# Tuning a nanobody against a Nitrospirillum head-tail joining protein

The target is a head-tail joining protein from Nitrospirillum.

Target sequence: MPDVFDVALDALYADPNMACDGVYTPDGGAPVAVRVVWAQPDRDFSSSNGGGVTARATIARIRTSELPAAARGAALVVDGVPYQVDKPTQPGKRRREWHLELSPL

Starting nanobody, numbered sequentially along the chain: QVQLQESGGGLVQPGGSLRLSCAASGSTVRIYAIGWYRQVPGKERELVATILDIGEKFFADSARGRFTISRGNAKNTVYLQMNNLKPEDTAVYYCWSLINEGSWKVTWGQGTQVTVSS

Folding the sequences together gives this model.
Amino acid sequence: MPDVFDVALDALYADPNMACDGVYTPDGGAPVAVRVVWAQPDRDFSSSNGGGVTARATIARIRTSELPAAARGAALVVDGVPYQVDKPTQPGKRRREWHLELSPL
Amino acid sequence: QVQLQESGGGLVQPGGSLRLSCAASGSTVRIYAIGWYRQVPGKERELVATILDIGEKFFADSARGRFTISRGNAKNTVYLQMNNLKPEDTAVYYCWSLINEGSWKVTWGQGTQVTVSS
């Protein structure tokens, strides 16, 4: 049975204004086409650095239905821009999304 | 090591066309993506277009509808066809490639100048 949360989540990823195209490639593996939503970092993330300059955390959200497994060291190309996956996490108990912390390549 | 050689830059009038080429050589390492950035002096590099080895293509908003990207018959060459060129397209265009040699790396070419002026 579809959960209302699951329906809303899928609608977010289907929205071309909210999601963009990406390709995830595990180290040594085959590429996987995915839809990516950029996560907004916490507003206070930058306050520990002083001076007001933010460390801009680059976090990509990808649904687990499209990407069953994610690992450090993979590549993620989003809108043609290459990134390396530094830290994959799955927030919450529902485990419906990966949050991939990225560094630019 | 992968080596990238750009060609096809030059001077063109507004509304004109150029075709840039990027030839990859010097290695048997798989190339996962090839693309183009451009840079106007004093500004950050801007993505123009990318093509992946699986055939997927990406374009910046400024390029969409005017530029196309394709692979040559030899598959180690990528072309950027630029149509309806405007003065704001004036920049140095850099080819880049995504490879994995134990870790993910981006390799850059030397760049080719494109100047759009009457």

All structures and binding outcomes here come from computation, and none has been measured.

## CDR3 and neighboring loops

Q: Does the binder mutation V106L sacrifice predicted binding strength?

A: No, predicted strength improves. Val106, in CDR3, rests against the target's Leu105. Leucine keeps that contact and also reaches the target's Pro82. Both partners are nonpolar, so the extra carbon probably lets the side chain bury more greasy surface between them. This mutant becomes the current lead.

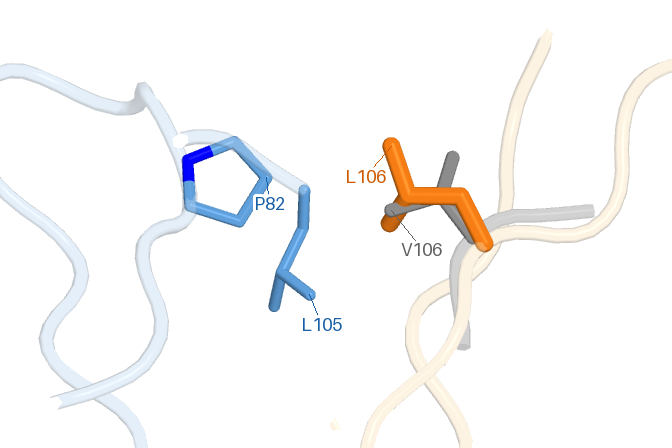
V106L beside target Pro82 and Leu105, with the old side chain in gray, the new one in orange and target residues in blue. Only one of the repeated predictions is pictured each time, with dashes for its possible hydrogen bonds; some don't hold up in repeat predictions, and the text doesn't count them.

Q: Would ordering K105R give me a better binder than I have now?

A: No, an equivalent one is predicted. Neither lysine nor arginine at this CDR3 position makes steady contact with the target, and the swap preserves the positive charge. The current lead keeps Lys105.

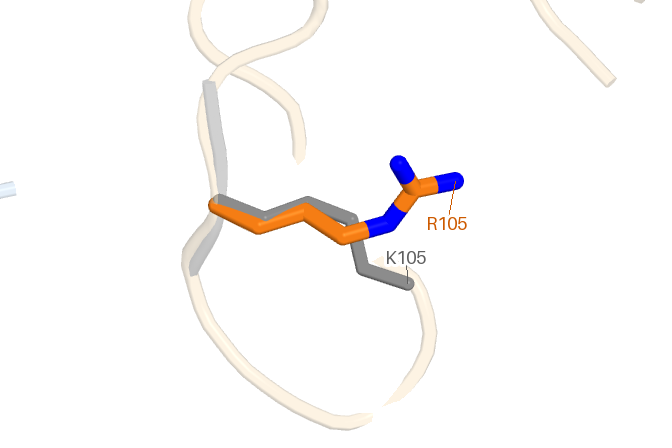
K105R, with no target residue close enough to be drawn.

Q: If the F58W mutant were built, would it beat the current lead at binding?

A: Probably not; it is predicted to fall far short. Phe58, in CDR2, lies against the target's Asp21, Asp79 and Gly80. Tryptophan holds the latter two and adds a hydrogen bond to the Asp79 backbone, while binder Leu52 picks up target Val77. But the Asp21 contact disappears. The larger ring may sit less comfortably here, though the contacts alone hardly explain so large a drop.

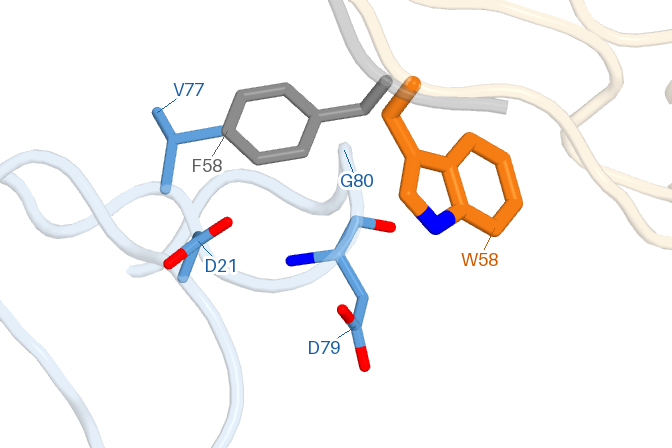
F58W with target Asp21, Val77, Asp79 and Gly80.

Q: What's the binding verdict on L106W?

A: Unfavorable: much weaker predicted binding. Leu106 fits against the target's Pro82 and Leu105, whereas the tryptophan mutant has no reliable modelled pose. Tryptophan is hydrophobic too, but its broad, rigid rings may be too much for this spot.

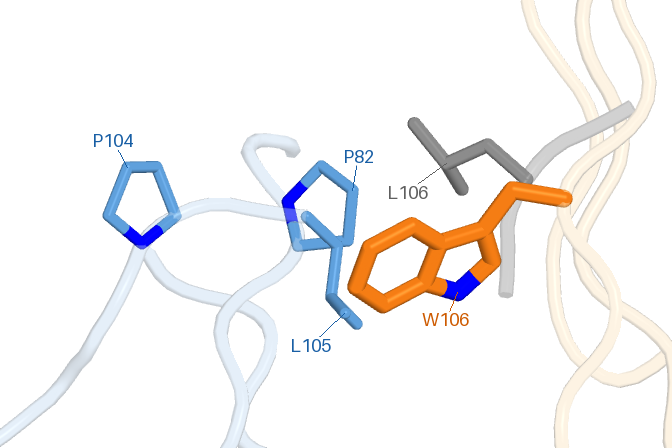
L106W laid onto the earlier design's pose, with target Pro82, Pro104 and Leu105.

Q: Stronger or weaker: which word fits Y32F/N100T/L106I?

A: Weaker, and by a wide predicted margin. In CDR1, Phe32 meets the target's Thr25 just as tyrosine does, and Ile106 retains target Pro82 and Leu105. In CDR3, however, Thr100 only grazes target Asp27, where asparagine makes a hydrogen bond. Binder Leu98 also loses target Pro82, while binder Leu52 gains target Val77. The missing hydrogen bond is a plausible cost, but the mutations arrive together and cannot be judged separately.

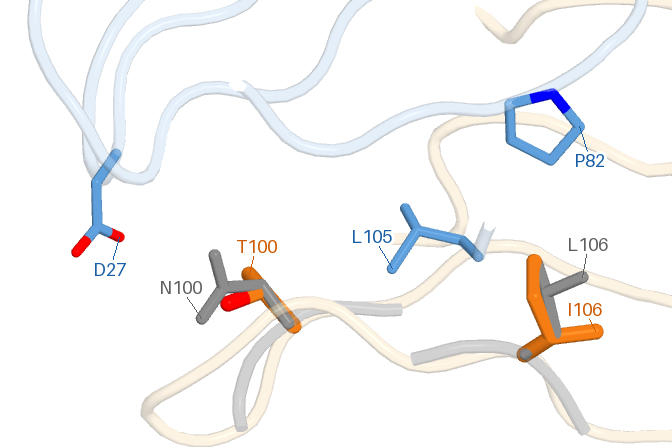
The L106I and N100T mutations with target Asp27, Pro82 and Leu105.

Q: Does L106G give up binding strength?

A: Yes, a great deal of predicted strength is lost. Glycine removes the side chain that spans the target's Pro82 and Leu105, and the binder no longer settles into a trustworthy pose. It may also loosen the backbone. Together with the tryptophan result, this suggests that position 106 needs a side chain of moderate size.

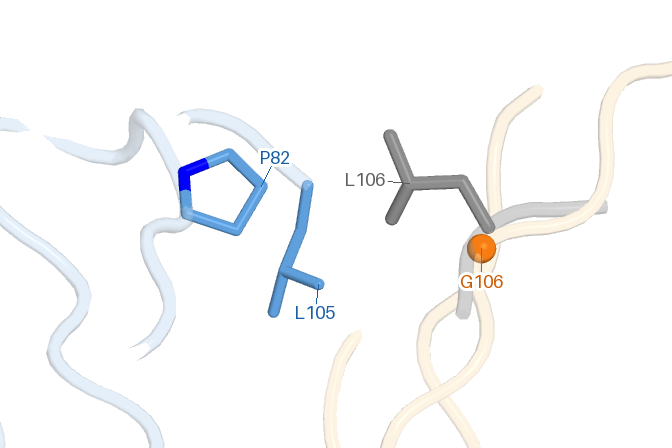
L106G beside target Pro82 and Leu105.

Q: Would ordering L98R/N100Q/L106Y get me a better binder?

A: No, a far worse one is expected. In the current lead, Leu98 and Leu106 both lean on the target's Pro82, and Asn100 hydrogen-bonds to target Asp27. This mutant brings a charge and a bulky ring to the nonpolar patch and lengthens the hydrogen-bonding side chain. Any of these could be disruptive, and with no dependable pose there is no telling which matters most.

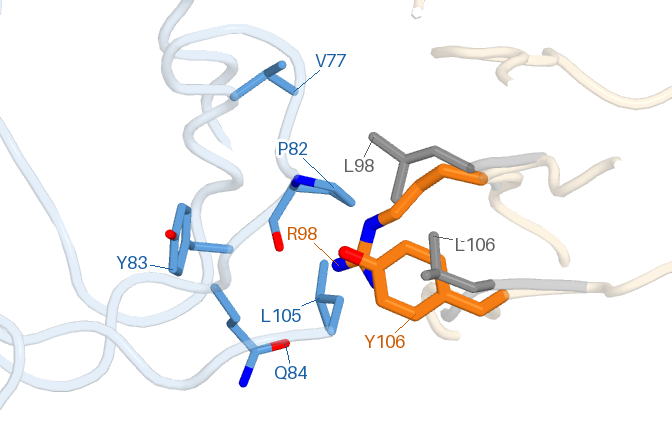
L98R and L106Y laid onto the earlier design's pose, with target Val77, Pro82, Tyr83, Gln84 and Leu105.

Q: Assuming W104E were made, would it outdo the current lead?

A: Probably not; its predicted binding is far weaker. Trp104, in CDR3, covers the target's Thr25, Ala74, Ala75 and Leu105 and hydrogen-bonds to the backbone of target Gly73. With glutamate, no convincing complex emerges. A smaller, negatively charged side chain is a poor match for this mostly nonpolar surface, which points to Trp104 as an anchor.

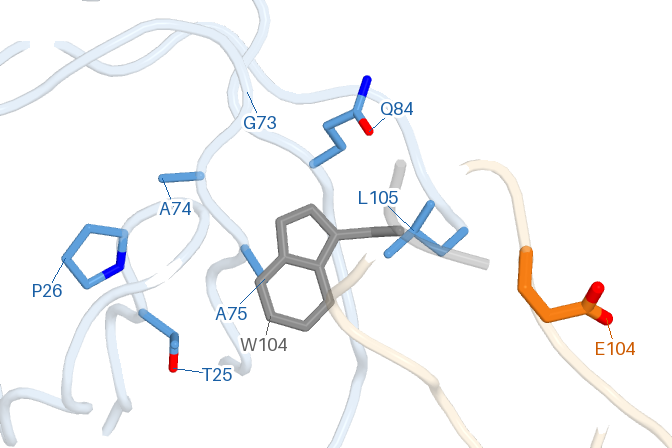
W104E laid onto the earlier design's pose, with target residues including Thr25, Gly73, Ala74, Ala75 and Leu105.

## Around the target's Asp21, Thr25 and Asp27

Q: What's the verdict on I34T/E56I/K105R?

A: Favorable: stronger predicted binding. Glu56, in CDR2, puts a negative charge near the target's Asp21, which is also negative. Isoleucine removes that pairing and lightly brushes target Val23 and Ala33. Binder positions 34, in CDR1, and 105 have no steady target contact before or after.

Relief of charge repulsion is the most natural reading, especially as K105R makes no real difference alone. Still, no mutant separates E56I from I34T. All three mutations pass into the current lead.

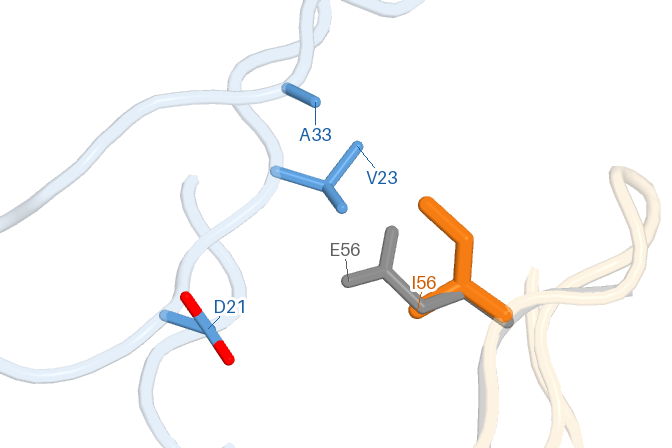
The E56I mutation with target Asp21, Val23 and Ala33.

Q: Is N100S better described as stronger or weaker?

A: Weaker, according to the prediction. Serine still hydrogen-bonds to the target's Asp27, as Asn100 does, and binder Phe58 even gains a contact with target Val77. The contacts therefore don't explain the decline. Asparagine's longer amide may offer better geometry or support the loop better. Asn100 stays.

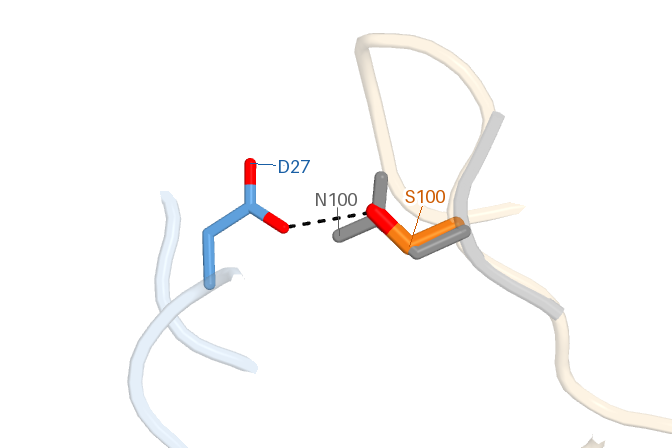
N100S beside target Asp27.

Q: Does Y32S come at a cost in binding strength?

A: Yes, predicted strength falls. The ring of Tyr32 lies on the target's Thr25, which the short serine scarcely reaches. Binder Arg30 gains a hydrogen bond to the backbone of target Gly29, but there are losses elsewhere: framework Leu47 leaves target Val81, and binder Trp104 loses both target Leu105 and its bond to the Gly73 backbone. The ring may help seat the whole binder, beyond making its own contact.

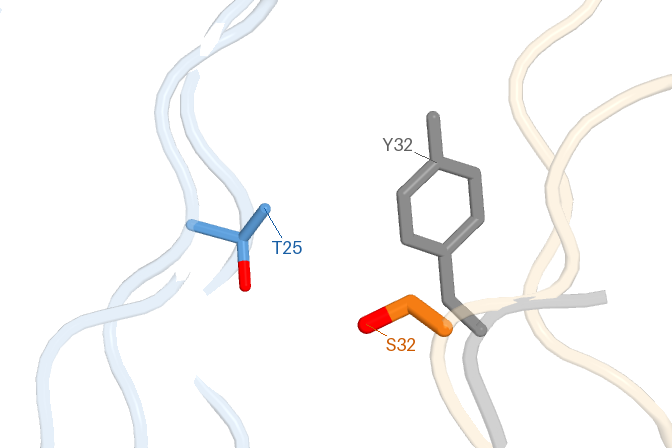
Y32S beside target Thr25.

## The target's Val23, Val77 and Pro82 surface

Q: If I ordered L52Y/I54L/L98I, would I have a better binder?

A: No, the prediction is for a much worse one. In the current lead's CDR2, Leu52 contacts the target's Val23 and Ile54 contacts target Pro31. Leu98 now only skims target Val77, Pro82 and Leu105. The mutant cannot be placed on the target with confidence. Tyrosine's bulk or the altered branching at the other two positions could be responsible, but this combination doesn't distinguish them.

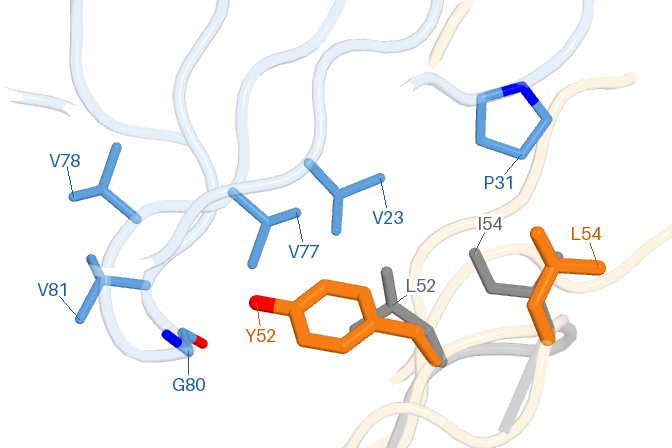
L52Y and I54L laid onto the earlier design's pose, with target residues including Val23, Pro31 and Val77.

Q: Supposing Y32N/W96L/L106V were built, would it bind better than the current lead?

A: Probably not; it is expected to trail far behind. Each mutation shrinks a contacting side chain: Tyr32 on the target's Thr25, CDR3's Trp96 on target Pro82, and Leu106 on target Pro82 and Leu105. The resulting pose is too uncertain to read. Smaller residues at 32 and 106 have each fared worse individually, so a combined loss of packing is plausible, although the effect of W96L itself is unknown.

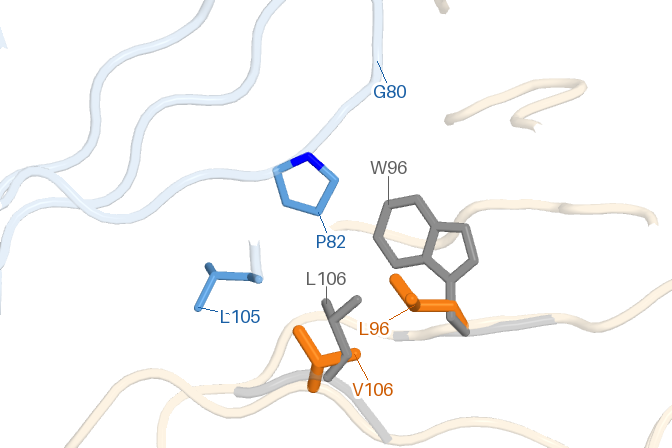
L106V and W96L laid onto the earlier design's pose, with target Gly80, Pro82 and Leu105.

Q: How does the binding verdict come out for L52M?

A: Favorable: computed binding is stronger. Leu52 rests on the target's Val23, and methionine keeps that contact while extending to target Val77. Its long, flexible, unbranched side chain seems well suited to lying across both valines. Some weaker mutants also reach Val77 from this position, so that contact is no guarantee by itself. Met52 joins the current lead.

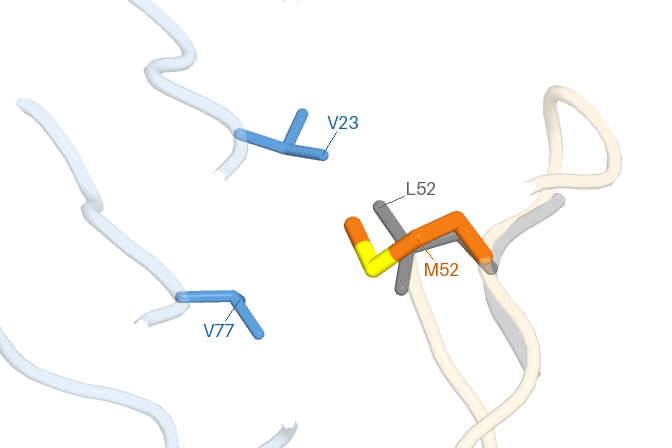
L52M with target Val23 and Val77.

Q: Pick the word for L98I: stronger or weaker?

A: Weaker, with a large predicted drop. Leu98, in CDR3, makes only glancing contact with the target's Ala75, Val77 and Leu105. Isoleucine presses on target Pro82, and binder Phe58 gains target Val77, but binder Leu106 loses its hold on Pro82. Isoleucine branches closer to the backbone and may displace that useful neighbor. Even a lightly contacting residue can apparently be sensitive to shape.

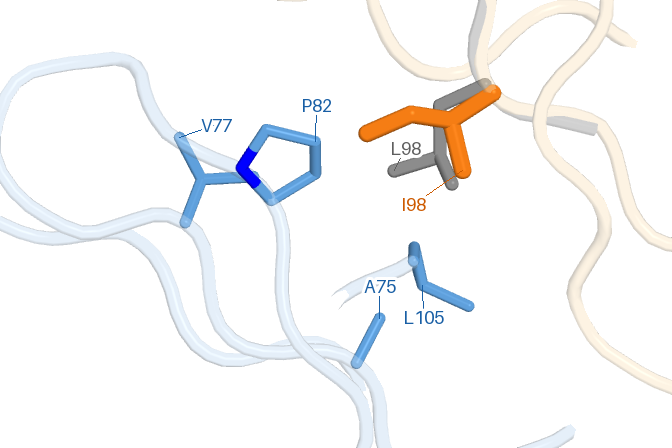
L98I with target Ala75, Val77, Pro82 and Leu105.

Q: Does L106Q sacrifice binding strength?

A: Yes, heavily so in the prediction. Leucine's contacts with the target's Pro82 and Leu105 give way to a complex with no well-defined pose. Glutamine is roughly leucine's size, but its polar amide would find little to hydrogen-bond with on those side chains. Position 106 appears to need nonpolar character as well as the right bulk.

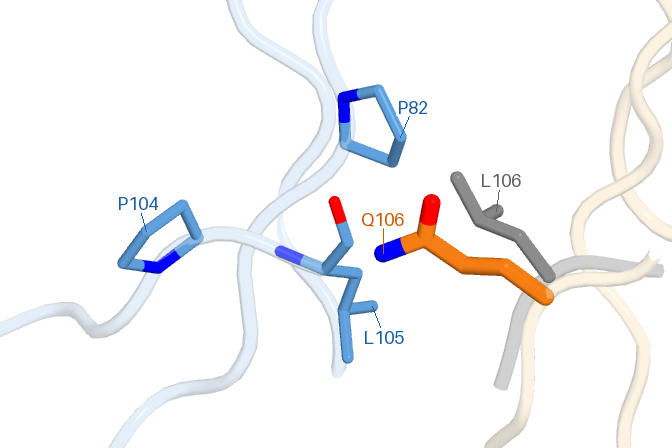
L106Q laid onto the earlier design's pose, with target Pro82, Pro104 and Leu105.

Q: Would an order for M52N/D53Y/W104Y bring me a better binder?

A: No, a far worse one is predicted. Asn52 only just reaches the target's Val23 and gives up methionine's contact with target Val77. In CDR2, Tyr53 packs against target Pro31, which aspartate merely brushes. Tyr104 keeps target Thr25, Ala74 and Ala75 and adds packing on Asp27 and Gly73, but it loses Leu105, and its backbone hydrogen bond goes to target Pro26 instead of Gly73. Elsewhere, binder Ile56 gains target Val23 and binder Phe58 loses target Asp21.

The new contacts may not make up for the lost nonpolar packing, though no single mutation can be blamed.

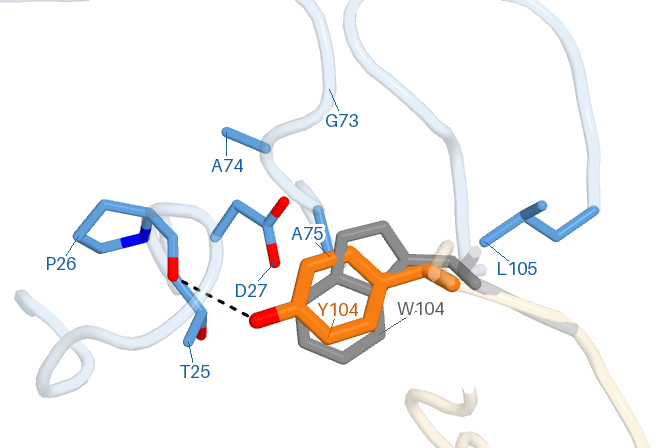
The W104Y mutation with target Thr25, Pro26, Asp27, Gly73, Ala74, Ala75 and Leu105.

## The whole interface

The best design overall carries I34T/L52M/E56I/K105R/V106L. Its predicted binding is far better than the starting nanobody's, and its interface is modelled with confidence.

Final sequence: QVQLQESGGGLVQPGGSLRLSCAASGSTVRIYATGWYRQVPGKERELVATIMDIGIKFFADSARGRFTISRGNAKNTVYLQMNNLKPEDTAVYYCWSLINEGSWRLTWGQGTQVTVSS

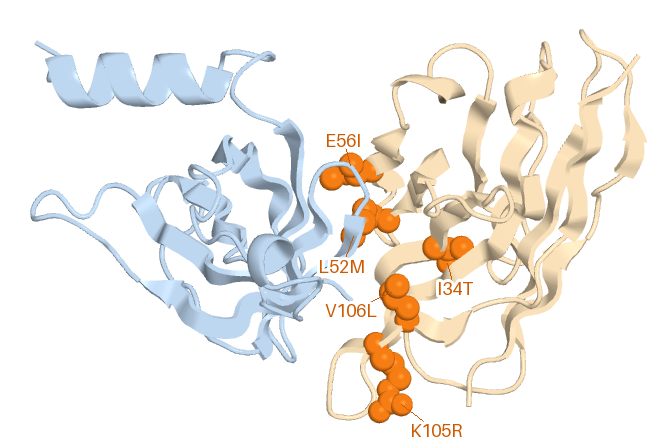
The final complex, with the target in pale blue, the binder in pale orange and side chains that differ from the start as orange spheres.

The predictions favor a binder that covers the target's nonpolar patches with closely fitted side chains. In CDR3, that means Trp104 over the target's Thr25, Ala74, Ala75 and Leu105, with a hydrogen bond to the Gly73 backbone. It also means a medium-sized hydrophobic residue at 106, preferably leucine, spanning target Pro82 and Leu105. Binder Trp96 shares Pro82, and leucine is preferred to isoleucine at nearby position 98. Toward the target's Asp27, Asn100 does better than serine.

In CDR1, the predictions favor the ring of Tyr32 on target Thr25. In CDR2, they favor flexible Met52 across target Val23 and Val77, and Phe58 against target Asp21, Val23, Asp79 and Gly80. Binder Ile54 on target Pro31, Leu47 on target Gly80 and Val81, and Thr50 bonded to the Gly80 backbone complete the interface, though none is varied alone.

The predictions argue against a very large, very small or polar residue at 106, glutamate at 104, tryptophan at 58 and serine at 32. More tentatively, they favor keeping negative charge at binder position 56 away from the target's Asp21.